# Antibody Fv design against a bacterial peptidase A2 domain protein

The target was a bacterial protein containing a peptidase A2 domain.

Target sequence: MRIDGQWLVCDDGVIRPVISGEIQAANGSWEKSEFLVDTGADRTVFSAATLARLGLQPSVVHGGLSGVGGMASAVIVDTRMRLTREGAGKVVFRGQYAAVTELEALDISVLGRDITGLFAVIVDQLHDVVCLLGQRHRYRIEQD

Starting Fv: VH: EVQLVESGGGLIQPGGSLRLSCAASGLTVSNAAMHWVRQAPGKGLEWVSVLYSSGLILYADSVKGRFTISRNNSKNTLYLQMNSLRAEDTAIYYCARQKLRRLYSWGQGTLVTVSS VL: DIQMTQSPSSVSASVGDRVTITCRASQGNTDSLAWYQQKPGKAPQLLIYALIILHSGVPPRFSGSGSGTDFTLTITSLQPEDFASYYCQQGHYDALFTFGGGTKVEIK

Predicted starting complex, target first:
């Protein structure tokens, strides 16, 4: 299983790896979103703009969420995400995801290790490659 | 409060050169994504160029090779050097600040007229 | 490049009317679309971003919607101050910022 991503130019002009996906809204529709691939993030975190589109009833989380632009006010939502695999199939993940409530806390939602930890992650800026690999693999690093 | 004030517009003959300035306050230009957007009389908005805090620069195809975006960090000022001007470059030129991938703050514009 | 097709190019409406403006992207991701308002003789101002989020101070009669490549700006009860031109804009892939052709809203 392979999920392909792309490179996005962010507000600072830095090109960052993203994966397009969808989040199920309260009305059952699938809302498209971009996710920064962040192997340093423990959890997937939705931006406030993304949260606003979902209409979900969040649980109140006491305290902030650190490591996302510093400390930010956050909530938890219980919903489904799906990513597109090779051959246009969908991979669905149901879980509790964090979301920031302040619009300026996070420009783009973040795909954390709760999702990326299920895959081998390839981030190859030199060749414009971003992908998640889900099958068992063996590899050897060789120098020519 | 962010304020952006453009200056340097005027009347110029085809083939001439002009430099526009955008003085900023309430933000640090070197930490922001700064844009030029133009609007020909009676026409819509046309994106011209961006300078990112990383140093990445992009231009619209219509101005590549003729226009140069730059900044002076000590003056907190964005510039647009326009060379080889054509009649179709006649427009109001706005500077704008990008935030959350949107043009959040806009200046008032400065008019550039290119005619013989 | 992503091309933005905006319609109608103009509309005449009365105070209190519902006005709908559409924007179609040639391709791309929908979460970066913005709408701008430009009153005559003034600079553009951000109206809506992230498809649906009203910029500070924008009245609730404005709303944004859309999915895929098709997006809509709606004014539910047109007021005299809404006489303006409206532009959609997307700046996602390729780092280019492309505007729609604009829609002029005229109040009868």
């Amino acid at each position: 299983m392979r999920i392909d991503g792309q490179w996005l130019v962010c507000d600072d002009g830095v090109i960052r790896p993203v994966i397009s996906g969808e989040i199920q809204a309260a009305n059952g529709s699938w809302e498209k979103s971009e996710f920064l691939v962040d192997t340093g993030a423990d959890r997937t975190v939705f931006s406030a703009a993304t949260l606003a589109r979902l209409g979900l009833q969040p649980s109140v989380v006491h305290g902030g969420l650190s490591g996302v632009g510093g400390m930010a006010s956050a909530v938890i939502v219980d919903t489904r995400m799906r990513l597109t695999r090779e051959g246009a199939g969908k991979v669905v993940f149901r879980g509790q995801y964090a979301a920031v409530t302040e619009l300026e806390a996070l420009d783009i939602s973040v795909l954390g290790r709760d999702i990326t930890g299920l895959f081998a992650v390839i981030v190859d800026q030199l060749h414009d490659v971003v992908c998640l690999l889900g099958q068992r693999h063996r590899y050897r690093i060789e120098q020519d | 409060e962010v304020q952006l004030v453009e200056s340097g517009g005027g009347l110029i003959q085809p083939g001439g050169s002009l430099r526009l300035s955008c003085a900023a306050s309430g933000l640090t230009v070197s930490n922001a994504a700064m844009h030029w957007v133009r609007q020909a009389p009676g026409k819509g908005l046309e994106w011209v160029s961006v300078l990112y805090s990383s140093g990445l620069i992009l231009y619209a195809d219509s101005v590549k090779g003729r226009f140069t975006i730059s900044r002076n960090n000590s003056k907190n000022t964005l510039y647009l050097q326009m060379n080889s001007l054509r009649a179709e470059d006649t427009a109001i030129y706005y500077c704008a600040r990008q935030k959350l991938r949107r043009l959040y703050s806009w200046g008032q514009g400065t008019l550039v007229t290119v005619s013989s | 490049d992503i091309q933005m097709t905006q319609s109608p190019s103009s509309v005449s409406a009365s105070v209190g009317d519902r006005v709908t403006i559409t924007c179609r992207a040639s391709q791309g991701n929908t979460d970066s679309l913005a709408w701008y308002q430009q009153k005559p003789g003034k600079a553009p101002q951000l109206l809506i971003y992230a498809l649906i989020i009203l910029h500070s101070g924008v009245p609730p009669r404005f709303s944004g919607s859309g999915s895929g490549t098709d997006f809509t700006l709606t004014i539910t009860s047109l007021q005299p101050e809404d006489f303006a031109s409206y532009y959609c804009q997307q700046g996602h892939y390729d780092a280019l910022f492309t505007f729609g052709g604009g829609t002029k809203v005229e109040i009868k």

The site spanned an acidic turn (Asp11, Asp12, Gly13) and its neighboring strands, a strand carrying Lys32 to Glu34, a helix bearing Arg53, and a loop from Leu103 to Asp107. H: and L: mark the binder's heavy and light chains, and unprefixed residues belong to the target. Numbering is sequential along each chain, not by an antibody scheme.

All structures and binding changes came from a model's assessment of each variant's interface, and none was measured. Each candidate was built on the working design, the best up to that point, and compared with it.

## 1. H:Q98R/H:L100Q

In CDR-H3, H:Gln98 hydrogen-bonded to Asp11, while H:Leu100 bonded to Asp11 through its backbone and rested against Asp107. The predicted binding call for this pair was a loss. The model could not place the variant reliably, so contacts offered no explanation, and the pair was dropped.

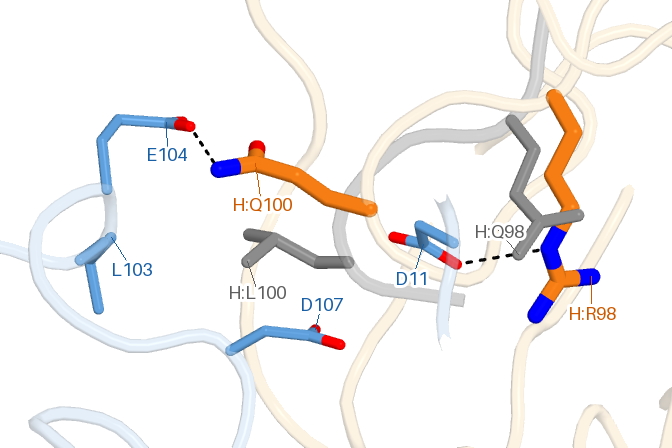
H:Q98R/H:L100Q near Asp11, Leu103, Glu104 and Asp107, with old side chains gray, new ones orange and target residues blue. Only one of the repeated predictions is pictured each time, with dashes for its possible hydrogen bonds; the description keeps to bonds found in a majority of the models.

## 2. H:S53Y

H:Ser53, in CDR-H2, hydrogen-bonded to the backbone of Asp12. Predicted binding after H:S53Y was weaker. No dependable structure emerged, but a bulky ring may have fitted poorly where a small hydroxyl had approached the turn. Serine stayed.

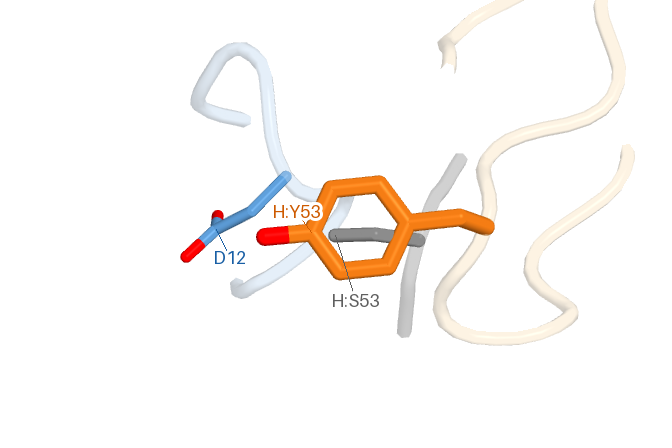
H:S53Y beside Asp12.

## 3. H:S53Q/L:Y93W

This candidate altered the same serine along with L:Tyr93 of CDR-L3, which hydrogen-bonded to Gln6, Ser20 and Glu34 and lay against Gln6 and Glu34. The pair was best read as a large downgrade to predicted binding and was discarded. Its placement was uncertain. Tryptophan is larger than tyrosine and lacks its hydroxyl, which could have disrupted those bonds, though the glutamine may also have contributed.

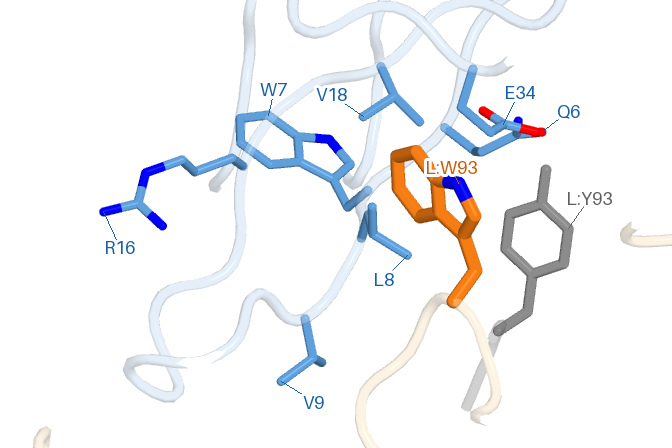
L:Y93W laid onto the earlier design's pose, near Gln6, Val9, Val18 and Glu34.

## 4. L:D31G/L:Y93W

Here the tyrosine mutation accompanied one at L:Asp31, a CDR-L1 residue bonded to the backbone of Glu34. Against the working design, the variant was predicted to bind far more weakly, and it was set aside. Again the binding geometry was unresolved. The shared tryptophan became a suspect, although it was never tested alone and glycine also removed a bonding side chain.

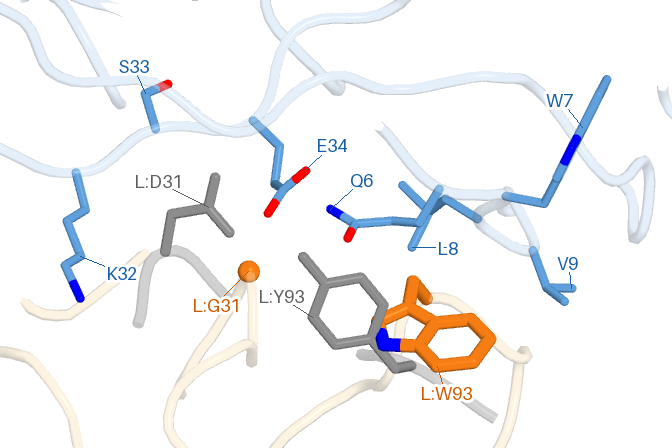
L:D31G/L:Y93W laid onto the earlier design's pose, near Gln6, Lys32, Ser33 and Glu34.

## 5. H:Y52N/H:L100G

H:Tyr52 of CDR-H2 covered Val9, Asp11, Asp12 and Gly13, and H:Leu100 touched Asp11 and Asp107. With both mutations, the complex was expected to be much less stable. The model found no convincing arrangement. Shrinking both side chains plausibly removed too much contact surface, and neither change was kept.

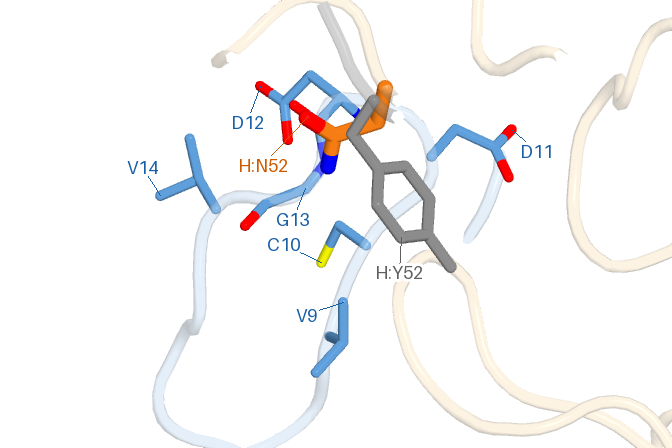
H:Y52N laid onto the earlier design's pose, beside Val9 and the Asp11 to Gly13 turn.

## 6. H:S54N

H:Ser54, also in CDR-H2, hydrogen-bonded to the Asp12 backbone and sat against Gly13. With the working design as baseline, H:S54N greatly raised predicted affinity. Asparagine kept the Gly13 contact and bonded to that residue's backbone in place of Asp12's. Glycine leaves its backbone accessible, and the longer amide probably reached it better than serine could. This variant became the working design.

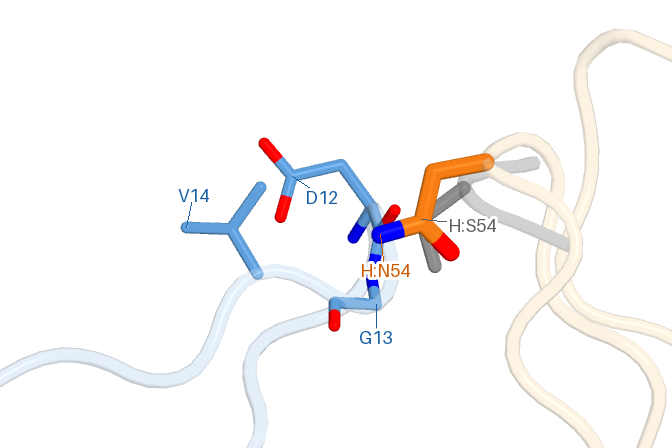
H:S54N beside Asp12, Gly13 and Val14.

## 7. H:S53N/H:N54L

H:Ser53 now only grazed Asp12, while H:Asn54 held the Gly13 backbone. The computed call for replacing both was a large loss. No trustworthy structure resulted. Leucine's side chain cannot hydrogen-bond, a likely cost, but the change at H:53 could have mattered too. Both residues stayed as they were.

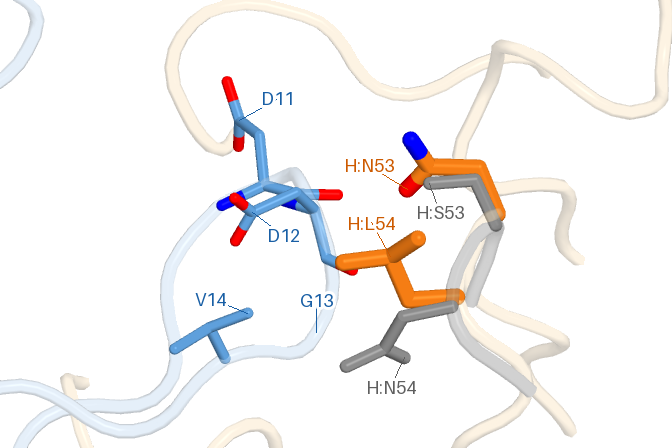
H:S53N/H:N54L beside Asp11, Asp12 and Gly13.

## 8. L:N29T/L:H92L

L:Asn29 of CDR-L1 leaned on Lys32, and L:His92 of CDR-L3 brushed Leu8. Predicted binding after these mutations was about the same. L:Thr29 bonded to Lys32 through its backbone, and L:Leu92 met Val9. Meanwhile, L:Asp31 rearranged its bonding to Glu34 and lost its bond to Ser33, and L:Tyr93 lost its bond to Ser20. Gains and losses apparently canceled, and the working design stood.

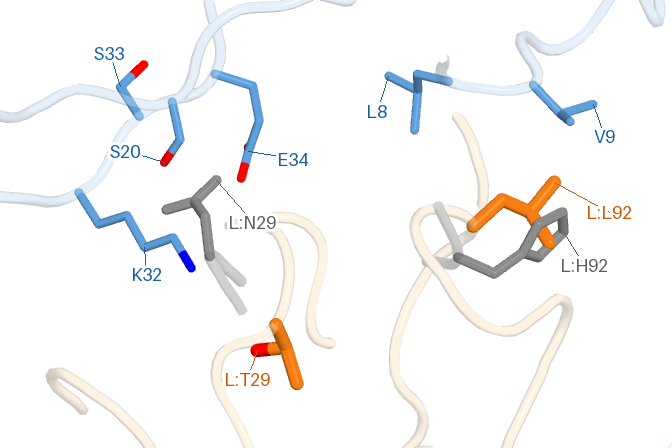
L:N29T/L:H92L near Leu8, Val9, Lys32 and Glu34.

## 9. H:Y52F/L:Y49G

H:Tyr52 still lay across Val9 and the turn, and the framework residue L:Tyr49 contacted Leu103. This pair amounted to a steep downgrade in modeled binding and was rejected. The variant could not be positioned with confidence. Phenylalanine removed only a hydroxyl, whereas glycine removed a whole ring beside a hydrophobic residue, making it the likelier cause.

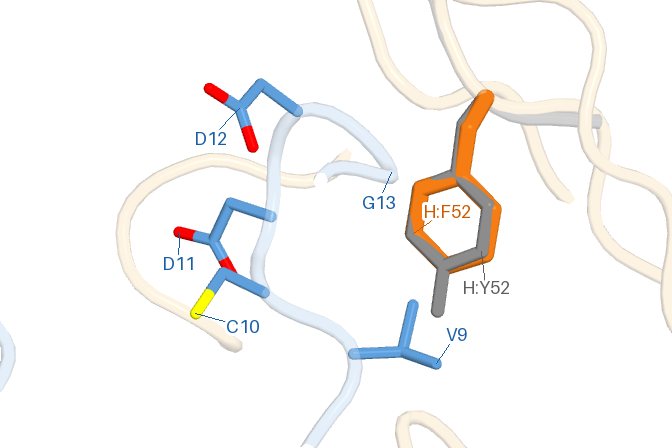
H:Y52F beside Val9, Asp11, Asp12 and Gly13.

## 10. H:Y52F/H:L100Q

The same ring mutation was paired with one at H:Leu100, still in contact with Asp11 and Asp107. Compared with the working design, this variant was predicted to bind more tightly. H:Phe52 covered the same residues as tyrosine, suggesting that the hydroxyl was dispensable. H:Gln100 retained leucine's contacts and added a hydrogen bond to the Leu103 backbone, so an amide seemed to suit this largely polar loop. Neither mutation was isolated, and both were carried forward.

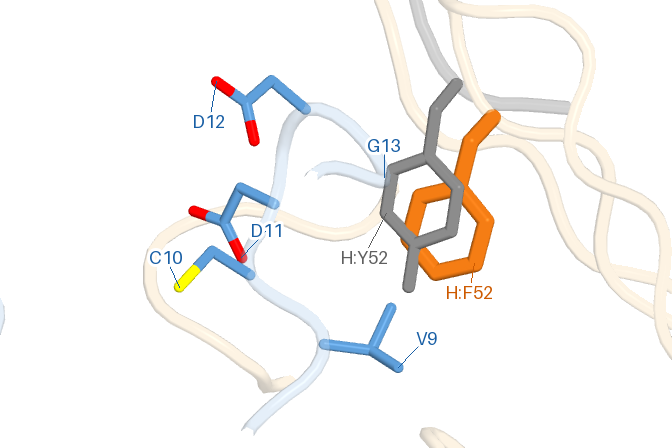
H:Y52F against Val9 and the Asp11 to Gly13 turn.

## 11. L:T30R/L:L51G

L:Thr30 of CDR-L1 rested on Glu34, and L:Leu51 of CDR-L2 on Arg53. Once the binder acquired these mutations, the complex was expected to be less stable. L:Arg30 formed a salt bridge with Glu31 but also pressed against the like-charged Arg53. L:Gly51 made no lasting contact, although L:Ile53 picked up Ala52. Repulsion and lost packing probably outweighed the additions, and the pair was dropped.

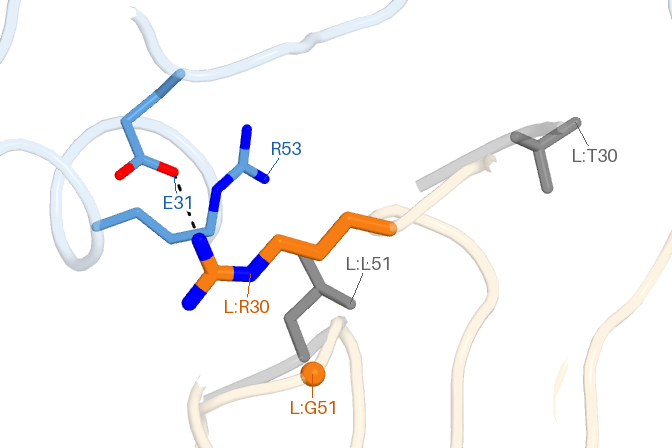
L:T30R/L:L51G near Glu31 and Arg53, with the old binder laid onto the new pose.

## 12. L:T30S/L:L51A

The same contacts with Glu34 and Arg53 were probed with serine and alanine. Relative to the working design, the pair lowered predicted affinity and was not kept. L:Ser30 only skimmed Arg53, and L:Ala51 had no consistent partner. A loss without any added charge suggested that leucine's packing against Arg53 mattered, though L:30 had changed both times.

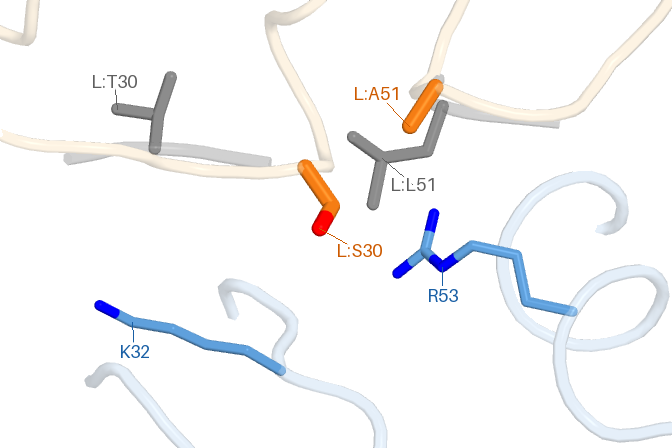
L:T30S/L:L51A near Lys32 and Arg53, with the old binder laid onto the new pose.

## 13. H:Q98R/L:T30P

H:Gln98 still hydrogen-bonded to Asp11, and L:Thr30 touched Glu34. The predicted call for this pair was a gain. H:Arg98 formed a salt bridge with Asp11, and L:Pro30 settled against Lys32, perhaps stiffening its loop. H:Asn54 added a bond to the Asp12 backbone and H:Gln100 one to Asp107, while H:Arg101 traded its backbone bond to Asp11 for a salt bridge with Glu34.

Better charge pairing plausibly helped, but the credit could not be divided, and both mutations were kept. H:Arg98 and H:Gln100 had fared worse together in candidate 1, so their effect evidently depended on the surrounding sequence.

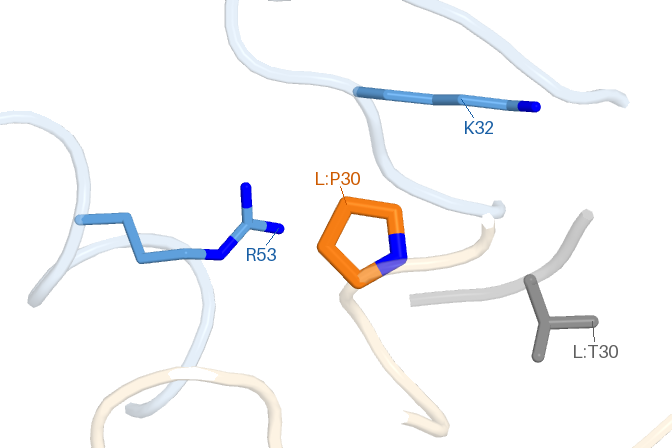
L:T30P near Lys32 and Arg53, with the old binder laid onto the new pose.

## 14. H:L56F/L:G28K

H:Leu56 of CDR-H2 lay against Gly13, and L:Gly28 of CDR-L1 bonded to Lys32 through its backbone. Predicted binding after these mutations was far weaker. H:Phe56 contacted Val9 instead, and L:Lys28 scarcely reached Lys32. L:Asp31 lost its packing against Ser33, while L:Tyr93 regained its Ser20 bond. The larger residues may have displaced both loops, with lysine also bringing positive charge toward Lys32. The pair was rejected.

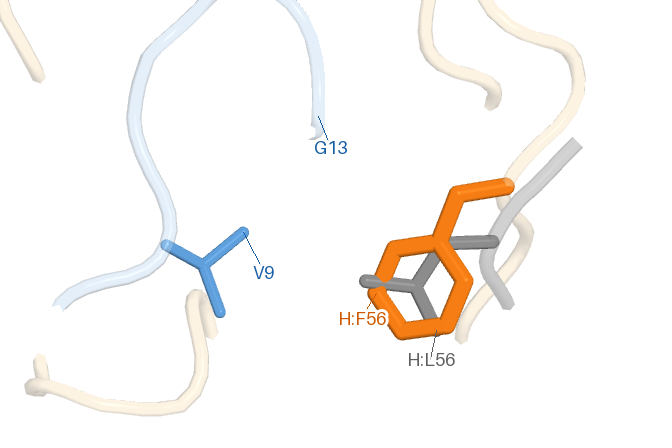
H:L56F near Val9 and Gly13.

## The resulting design

Candidate 13 was the best overall, carrying H:Y52F/H:S54N/H:Q98R/H:L100Q/L:T30P. It was predicted to bind far better than the starting Fv, with a confidently modeled interface.

Final Fv: VH: EVQLVESGGGLIQPGGSLRLSCAASGLTVSNAAMHWVRQAPGKGLEWVSVLFSNGLILYADSVKGRFTISRNNSKNTLYLQMNSLRAEDTAIYYCARRKQRRLYSWGQGTLVTVSS VL: DIQMTQSPSSVSASVGDRVTITCRASQGNPDSLAWYQQKPGKAPQLLIYALIILHSGVPPRFSGSGSGTDFTLTITSLQPEDFASYYCQQGHYDALFTFGGGTKVEIK

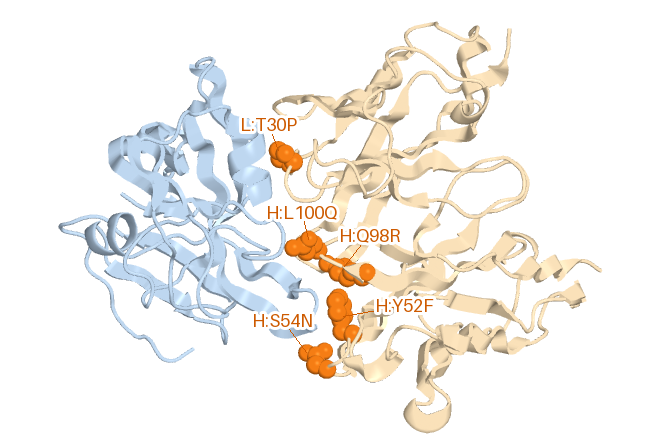
The final complex, with the target pale blue, the binder pale orange and side chains that differ from the start as orange spheres.

## What the target wanted from a binder

At the acidic turn, the predictions favored an aromatic ring at H:52, a small serine at H:53, leucine at H:56 and, most clearly, asparagine at H:54 to bond with the target's backbone. In CDR-H3 they favored positive and polar side chains: H:Arg98 for Asp11, H:Lys99 for Glu104, H:Gln100 for Asp107 and H:Arg101 for Glu34.

On the light chain, the favored design placed L:Gly28 and L:Pro30 against Lys32, L:Asp31 by Ser33 and Arg53, and L:Tyr93 across the strands near Glu34. Hydrophobic L:Leu51, L:Ile52 and L:Ile53 covered the helix and Leu103.

The predictions argued against tyrosine at H:53. With less certainty, because these mutations came in pairs, they also disfavored tryptophan at L:93, bulk at H:56, shrinking L:Tyr49 or L:Leu51, and positive charge in CDR-L1 near Lys32 or Arg53.